The target was the bacterial cold shock-like protein CspA, from Pseudomonadota: MYALGIVKWFNNAKGFGFIQPDDGGPDVFAHFSAIQMEGFRTLKPGGRVRFELTQGDKGAQAQNIEPITDSSAAPAPQPEPVSEAVA

The starting design was a 77-residue minibinder: SPFEEYVEYYASYSIEELERVLKNFISFRRYVVRMFEGGEPFRFPGAELSEEDYIDMYEDLSLYIAAARKVLEEKQQ

Computed backbone of the complex, before any changes:
């Protein structure tokens, strides 16, 4: 259910931006309230994120957005070898 | 300054990462201009973007591009 992507643009004053999914789908709306972090909720342009793609009343948007670091980030893992964690 | 903060942020990116984000930022900024000139609303959930939103996106993306380009040029010397 989760996807990976790269932040295209995010504006702190407006509280929203857009994410480009790694699999080439259409850009996904990102509201600051969906960002899972402590402190000020923001995304860095060009940064990598993990998110849950959902379909809202007005189209696709990201939920449970987590910035990922290169040292622990994994591309979509093969689910067969281990149990998938569902959040 | 915002520019210097982005330069510092991109300083840790590899040449490949910088090339990728530059291509994406330039492509997206071009798209933003086309949407603004064509008068068509940006179609995302809960978002019918204002003229101010388009201007802010263009300016923000221009800063991202300038900062990433500066870092890329420094790494390619």
């Amino acid at each position: 259910m989760y996807a990976l992507g790269i932040v295209k643009w995010f504006n702190n004053a407006k509280g929203f931006g857009f994410i480009q999914p790694d699999d080439g789908g259409p850009d996904v709306f990102a509201h600051f309230s969906a960002i899972q972090m402590e402190g000020f909720r923001t995304l860095k342009p060009g940064g990598r994120v993990r998110f849950e793609l959902t379909q809202g009343d007005k189209g696709a948007q990201a939920q449970n957005i987590e910035p990922i670091t290169d040292s622990s980030a994994a591309p979509a893992p093969q689910p067969e070898p281990v149990s998938e964690a569902v959040a | 300054s915002p520019f210097e903060e982005y330069v510092e942020y991109y300083a840790s990116y590899s040449i490949e990462e910088l090339e990728r984000v530059l291509k994406n930022f330039i492509s997206f900024r071009r798209y933003v201009v086309r949407m603004f000139e064509g008068g068509e609303p940006f179609r995302f959930p809960g978002a019918e973007l204002s003229e101010e939103d388009y201007i802010d996106m263009y300016e923000d993306l221009s800063l991202y591009i300038a900062a990433a380009r500066k870092v890329l040029e420094e790494k390619q010397q």

The site combined the target's aromatic W9, F16, F18 and F29 with lysines such as K8 and K14 and a turn at P45 and G46. The binder's first two helices met the turn, its long loop covered the phenylalanines, and its third helix lay against W9 and K14. All structures and effects on binding were computed judgments of a modelled interface, not measurements.

## Candidate 1

F to A at position 28 with P to A at position 45 ranked far worse than the starting design. Binder F28 had rested on target K8, and binder P45 on target K58, G59 and A60. No reliable complex emerged, possibly because removing the large ring left a gap.

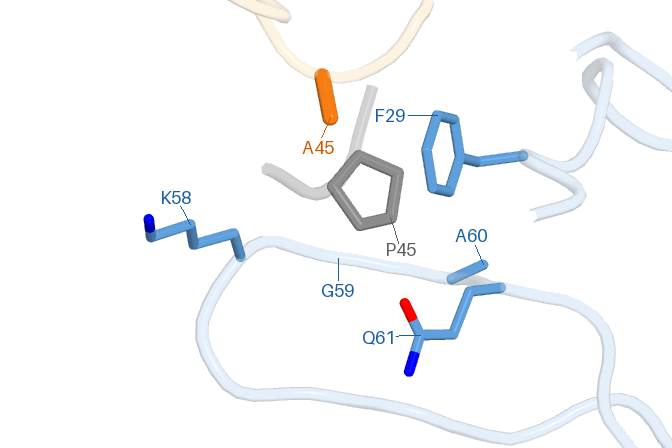
P to A at position 45 near target F29 and K58–Q61, overlaid on the earlier pose, with the old side chain gray, the new orange and the target blue. The close-ups each come from a single predicted structure, whose polar contacts are dashed; only those that persist from model to model count as bonds in the text.

## Candidate 2

L to Q at position 61 and Y to F at position 64 were predicted to be severely damaging. Binder L61 had grazed target K8, while Y64 lay against target W9 and P45 and hydrogen-bonded to the F10 backbone. Phenylalanine lacks the hydroxyl for that bond, a possible cause, though the new binding mode was uncertain.

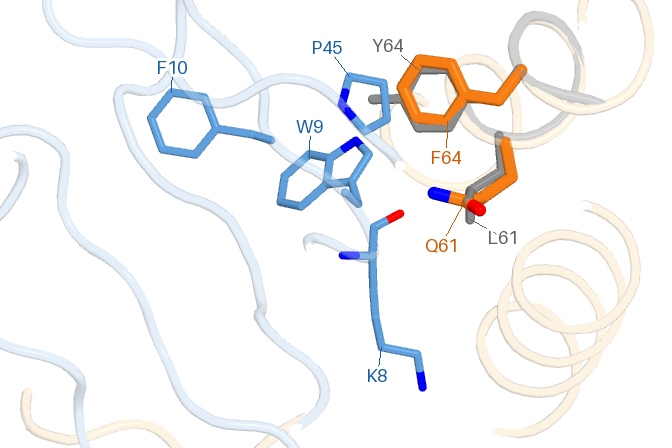
Y to F at position 64 and L to Q at position 61, overlaid beside target K8, W9, F10 and P45.

## Candidate 3

E to R at position 17 with D to L at position 53 ranked about level and was not kept. Arginine replaced a like-charge approach to target D70 with a hydrogen bond to the target G46 backbone. Leucine traded a salt bridge to target K14 for packing on W9, K14 and F16, while the binder's loop lost contact with target D27 and F16. Gains and losses may have cancelled.

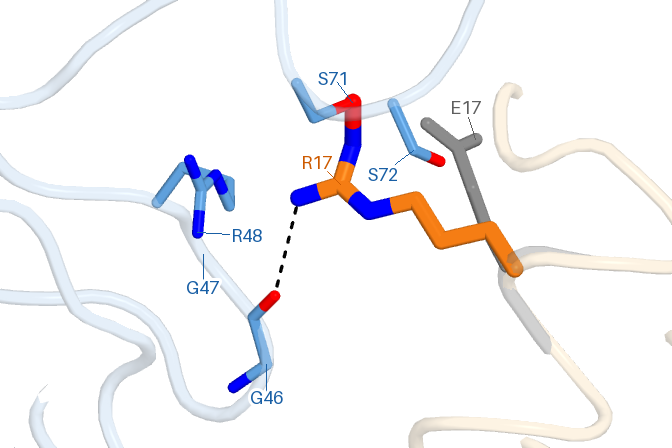
E to R at position 17 near target G46–R48, with the old binder overlaid on the new pose.

## Candidate 4

P to I at position 45 with D to E at position 56 ranked worse. Isoleucine gave up the proline's fit against target K58–A60 and only brushed F29 and K58. Glutamate preserved the salt bridge to target K14, so the branched loop residue seemed the likelier problem.

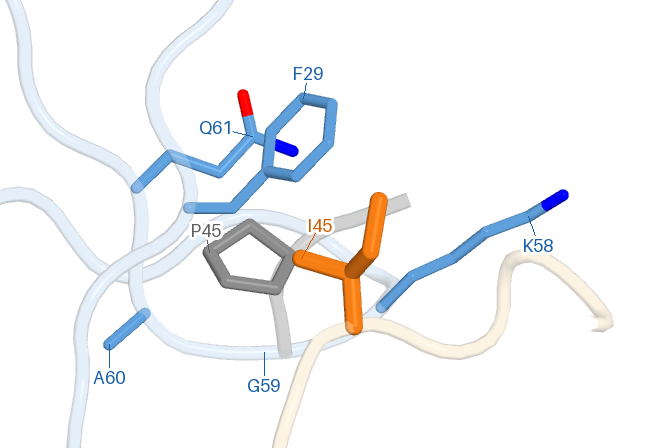
P to I at position 45 beside target F29 and K58–Q61.

## Candidate 5

The ranking fell sharply with Y to L at position 9 and F to I at position 25. Binder Y9 had lain along target K44, and F25 over target P45 and G46. The candidate could not be placed reliably; flat rings may cover this turn better than branched chains.

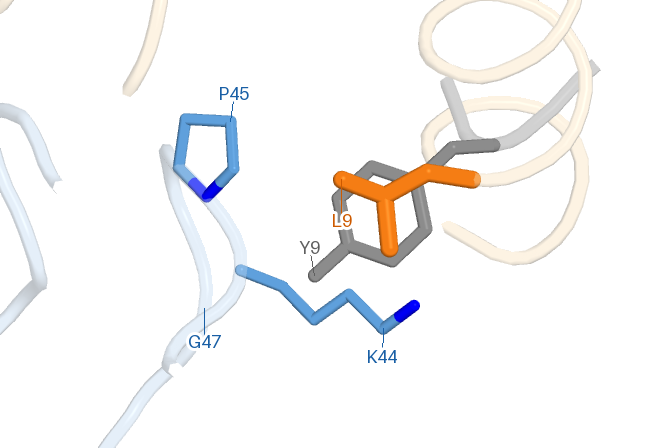
Y to L at position 9 beside target K44, P45 and G47.

## Candidate 6

Y to M at position 10 with M to W at position 57 ranked far worse. Binder Y10 had hydrogen-bonded to the target P45 backbone, and M57 had fitted against target W9 and F18. No dependable pose remained, perhaps because the hydroxyl was gone or a rigid indole crowded space suited to flexible methionine.

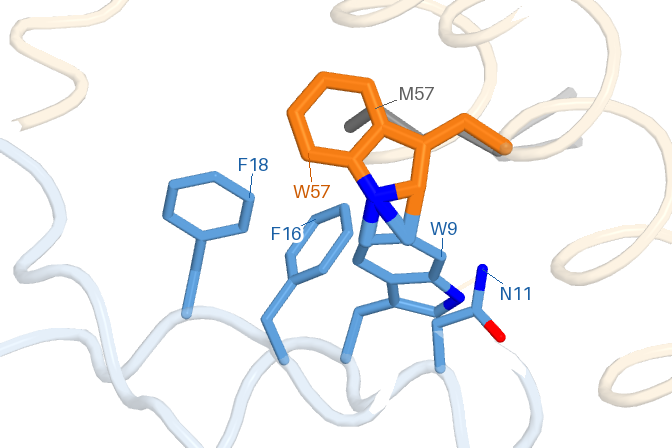
M to W at position 57 among target W9, N11, F16 and F18.

## Candidate 7

P to A at position 45 with E to K at position 73 was predicted to be advantageous, and this candidate became the current lead. Alanine met target F29 instead of K58–A60, while position 73 made no lasting contact in either form. Removing proline may have let the loop resettle, although a charge effect could not be excluded. The result also pointed to losing F28 as the trouble in candidate 1.

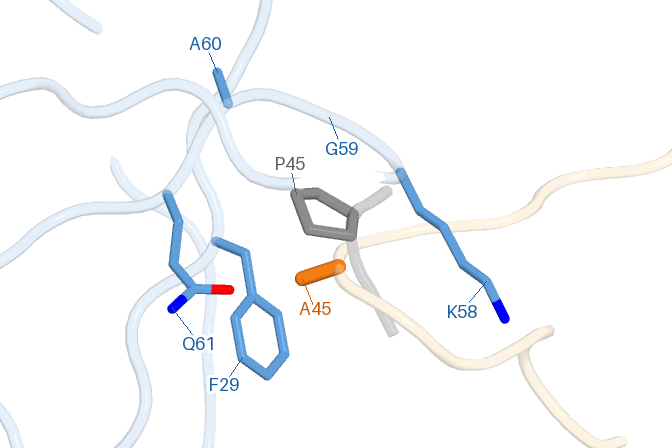
P to A at position 45 beside target F29 and K58–Q61.

## Candidate 8

F to Q at position 28 and A to W at position 45 ranked far below the current lead. The original residues had touched target K8 and F29 respectively, and their replacements gave no trustworthy complex. Glutamine probably supplied too little nonpolar surface, or tryptophan too much bulk.

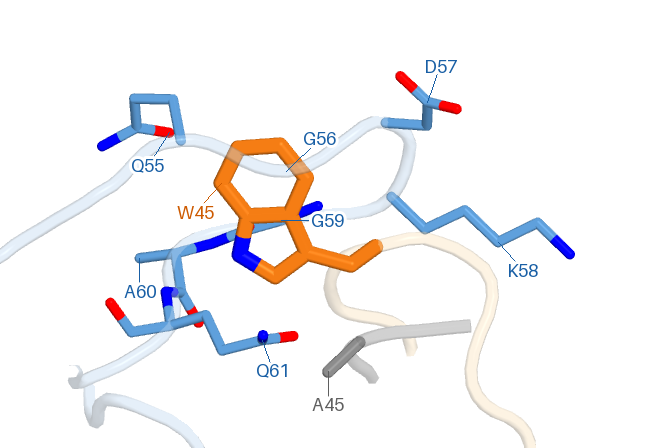
A to W at position 45, overlaid on the earlier pose near target Q55–Q61.

## Candidate 9

F to W at position 25 with G to S at position 46 ranked worse. Tryptophan kept the contact with target P45, reached G46 and hydrogen-bonded to the K8 backbone. Where the binder's glycine had skimmed target K58, serine formed a backbone hydrogen bond to it and also bonded to Q61. These added contacts did not explain the decline.

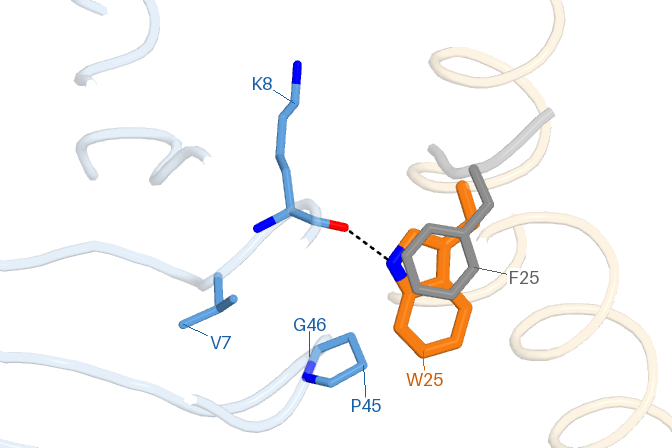
F to W at position 25 beside target V7, K8, P45 and G46.

## Candidate 10

Heavy damage was predicted for Y to W at position 13 with M to R at position 57. Binder Y13 had hydrogen-bonded to the target G46 backbone, and M57 had sat against target W9 and F18. The new arrangement was unresolved, but losing the hydroxyl or burying a charge could have been costly.

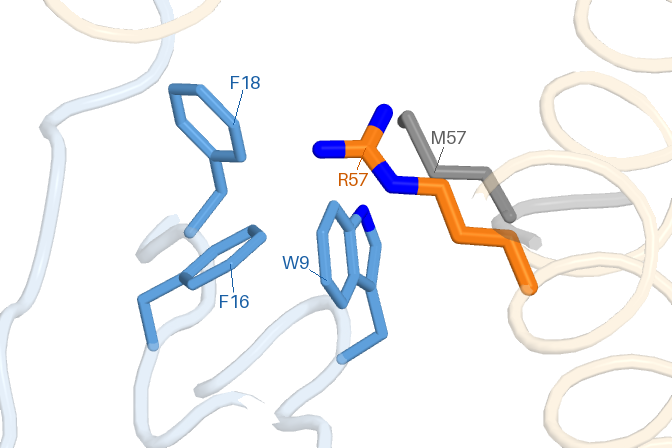
M to R at position 57 among target W9, F16 and F18.

## Candidate 11

S to E at position 12 and F to L at position 42 were predicted to be tolerated, with no gain, so the current lead stood. Neither original residue held a steady contact in that lead. Glutamate merely grazed target A73 and A74 and leucine stayed clear, suggesting peripheral positions.

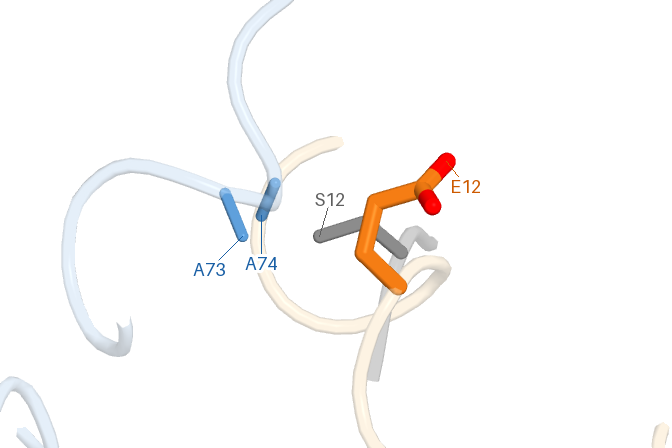
S to E at position 12 near target A73 and A74.

## Candidate 12

Y to V at position 9 with M to R at position 57 ranked far worse. The replaced residues had packed against target K44 and against W9 and F18, and no credible pose survived. This second setback with R57 suggested a preference for a nonpolar residue, though arginine was never tested alone.

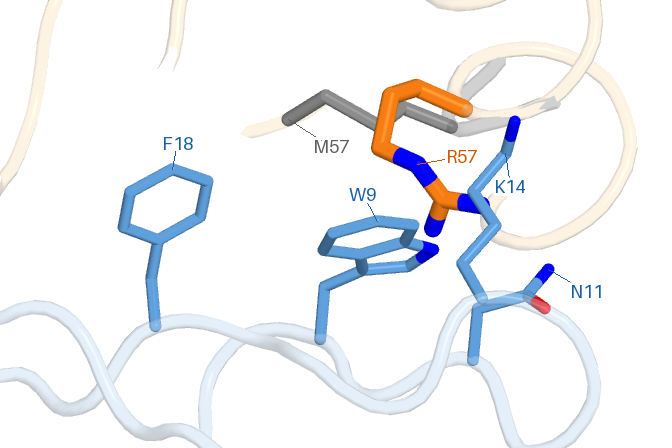
M to R at position 57, overlaid near target W9, N11, K14 and F18.

## Candidate 13

F to I at position 44 with A to V at position 47 ranked better, and both mutations joined the current lead. Isoleucine kept the contact with target F18 and released D27. Valine reached target F18 and F29, where alanine had made no steady contact. Together the branched chains appeared to fit the aromatic face more closely.

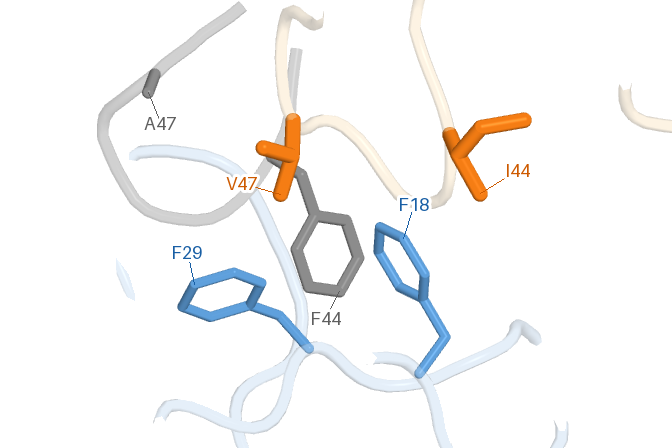
F to I at position 44 and A to V at position 47 beside target F18 and F29, with the old binder overlaid.

## Candidate 14

F to Y at position 25 with E to D at position 52 was predicted to be damaging. Tyrosine hydrogen-bonded to the backbone of target P45 and G46 but no longer packed against G46. Aspartate turned a glancing contact with target K14 into a salt bridge. The new polar interactions may not have repaid the cost of shedding water.

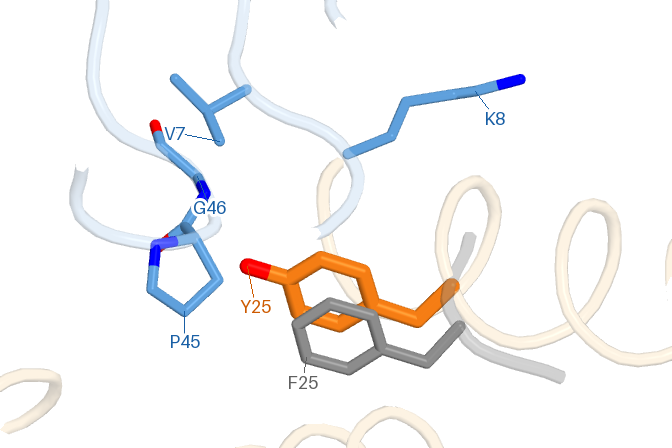
F to Y at position 25 beside target V7, K8, P45 and G46.

## Candidate 15

Y to L at position 9 with L to P at position 49 ranked far worse. Binder L9 still met target K44, but proline lost the hold of L49 on target F16 and F18. Binder A45 and M57 also left F18 as F42 moved onto it, suggesting that proline had reshaped the loop and disturbed its neighbours.

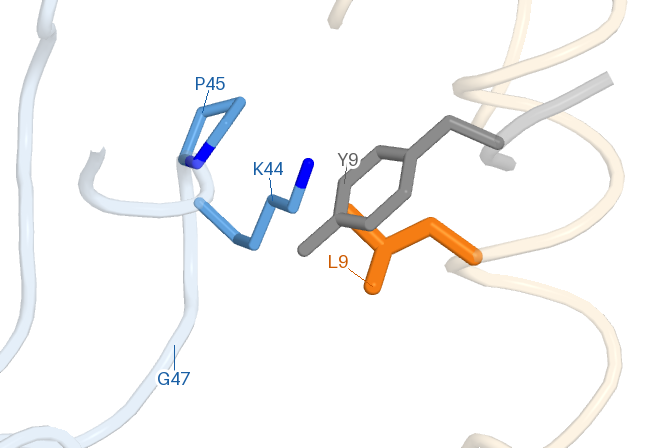
Y to L at position 9 beside target K44, P45 and G47.

## Candidate 16

F to T at position 28 and L to D at position 61 were predicted to be strongly damaging. In the current lead, F28 lay on target K8 and L61 on target W9. The candidate had no well-defined pose, plausibly because smaller, polar or charged groups could not replace this hydrophobic cover.

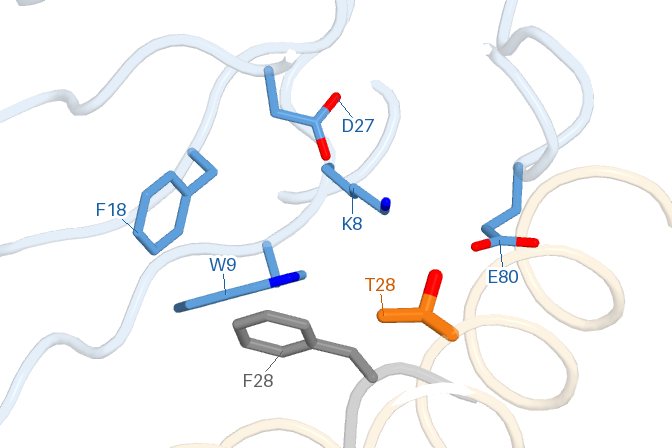
F to T at position 28 near target K8, W9, F18 and D27.

## Candidate 17

N to I at position 24 with Y to L at position 54 ranked better and became the current lead. Asparagine had only brushed target Q20, whereas isoleucine nestled against I6, K8 and Q20, probably using their nonpolar carbons. Binder F25 gained target K8, and A45 shifted from target D27 to V28. Position 54 stayed off the interface, although an indirect contribution remained possible.

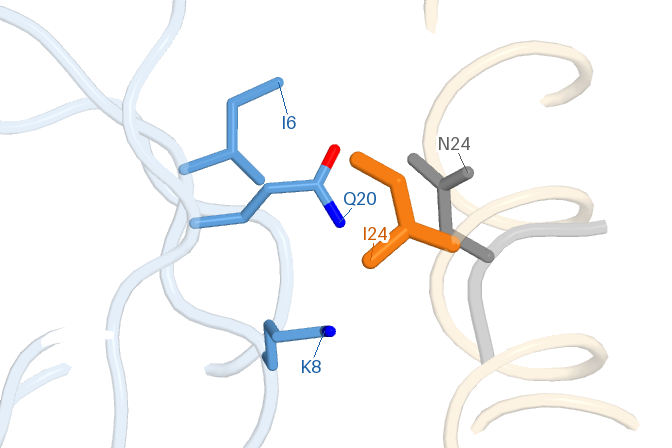
N to I at position 24 beside target I6, K8 and Q20.

## Candidate 18

F to V at position 28 with I to L at position 44 ranked worse. Valine retained target K8 but lost W9, and binder F25 slipped off K8. Leucine kept target F18 and added D27, while binder V47 gained F18. Those loop contacts apparently did not compensate for the missing ring.

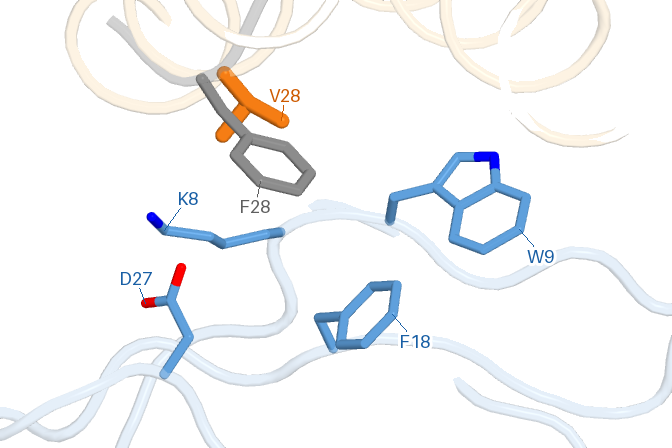
F to V at position 28 near target K8, W9, F18 and D27.

## What the predictions favored

The best design was candidate 17, which also carried the mutations of candidates 7 and 13 and ranked far better than the start, with a confidently modelled interface: SPFEEYVEYYASYSIEELERVLKIFISFRRYVVRMFEGGEPFRIAGVELSEEDLIDMYEDLSLYIAAARKVLKEKQQ

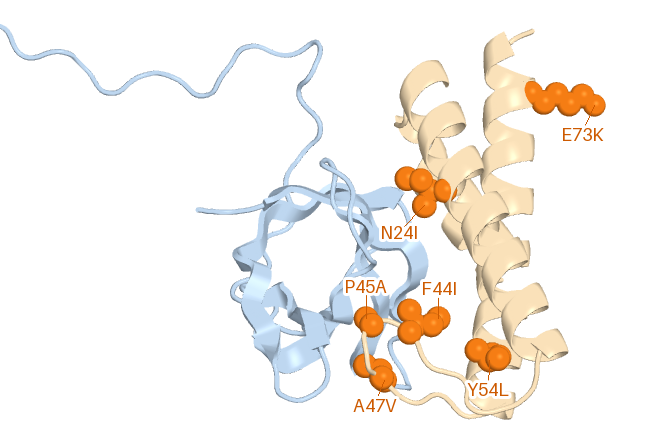
The final complex, with the target pale blue, the binder pale orange and the changed side chains as orange spheres.

The predictions favored close hydrophobic cover of the target's aromatic face, supplied by binder I44, A45, V47, L49 and M57. In the second helix they favored isoleucine at 24 and phenylalanines at 25 and 28, spanning target I6, K8, W9 and the P45–G46 turn. Binder tyrosines 6, 9, 10, 13 and 64 surrounded that turn with rings and backbone hydrogen bonds. Acidic D53 and D56 paired with target K14, although losing the D53 bridge was tolerated in one candidate, and the untested D60 hydrogen-bonded to target W9 and N11.

The predictions disfavored candidates with smaller residues at 9 or 28, any tested replacement at 25, bulk at 45, proline at 49, tryptophan or arginine at 57, polar residues at 61, or loss of tyrosine at 10, 13 or 64. Because mutations came in pairs, these preferences remained inferences. Overall, well-fitted nonpolar packing accompanied better predicted binding, while extra hydrogen bonds did not.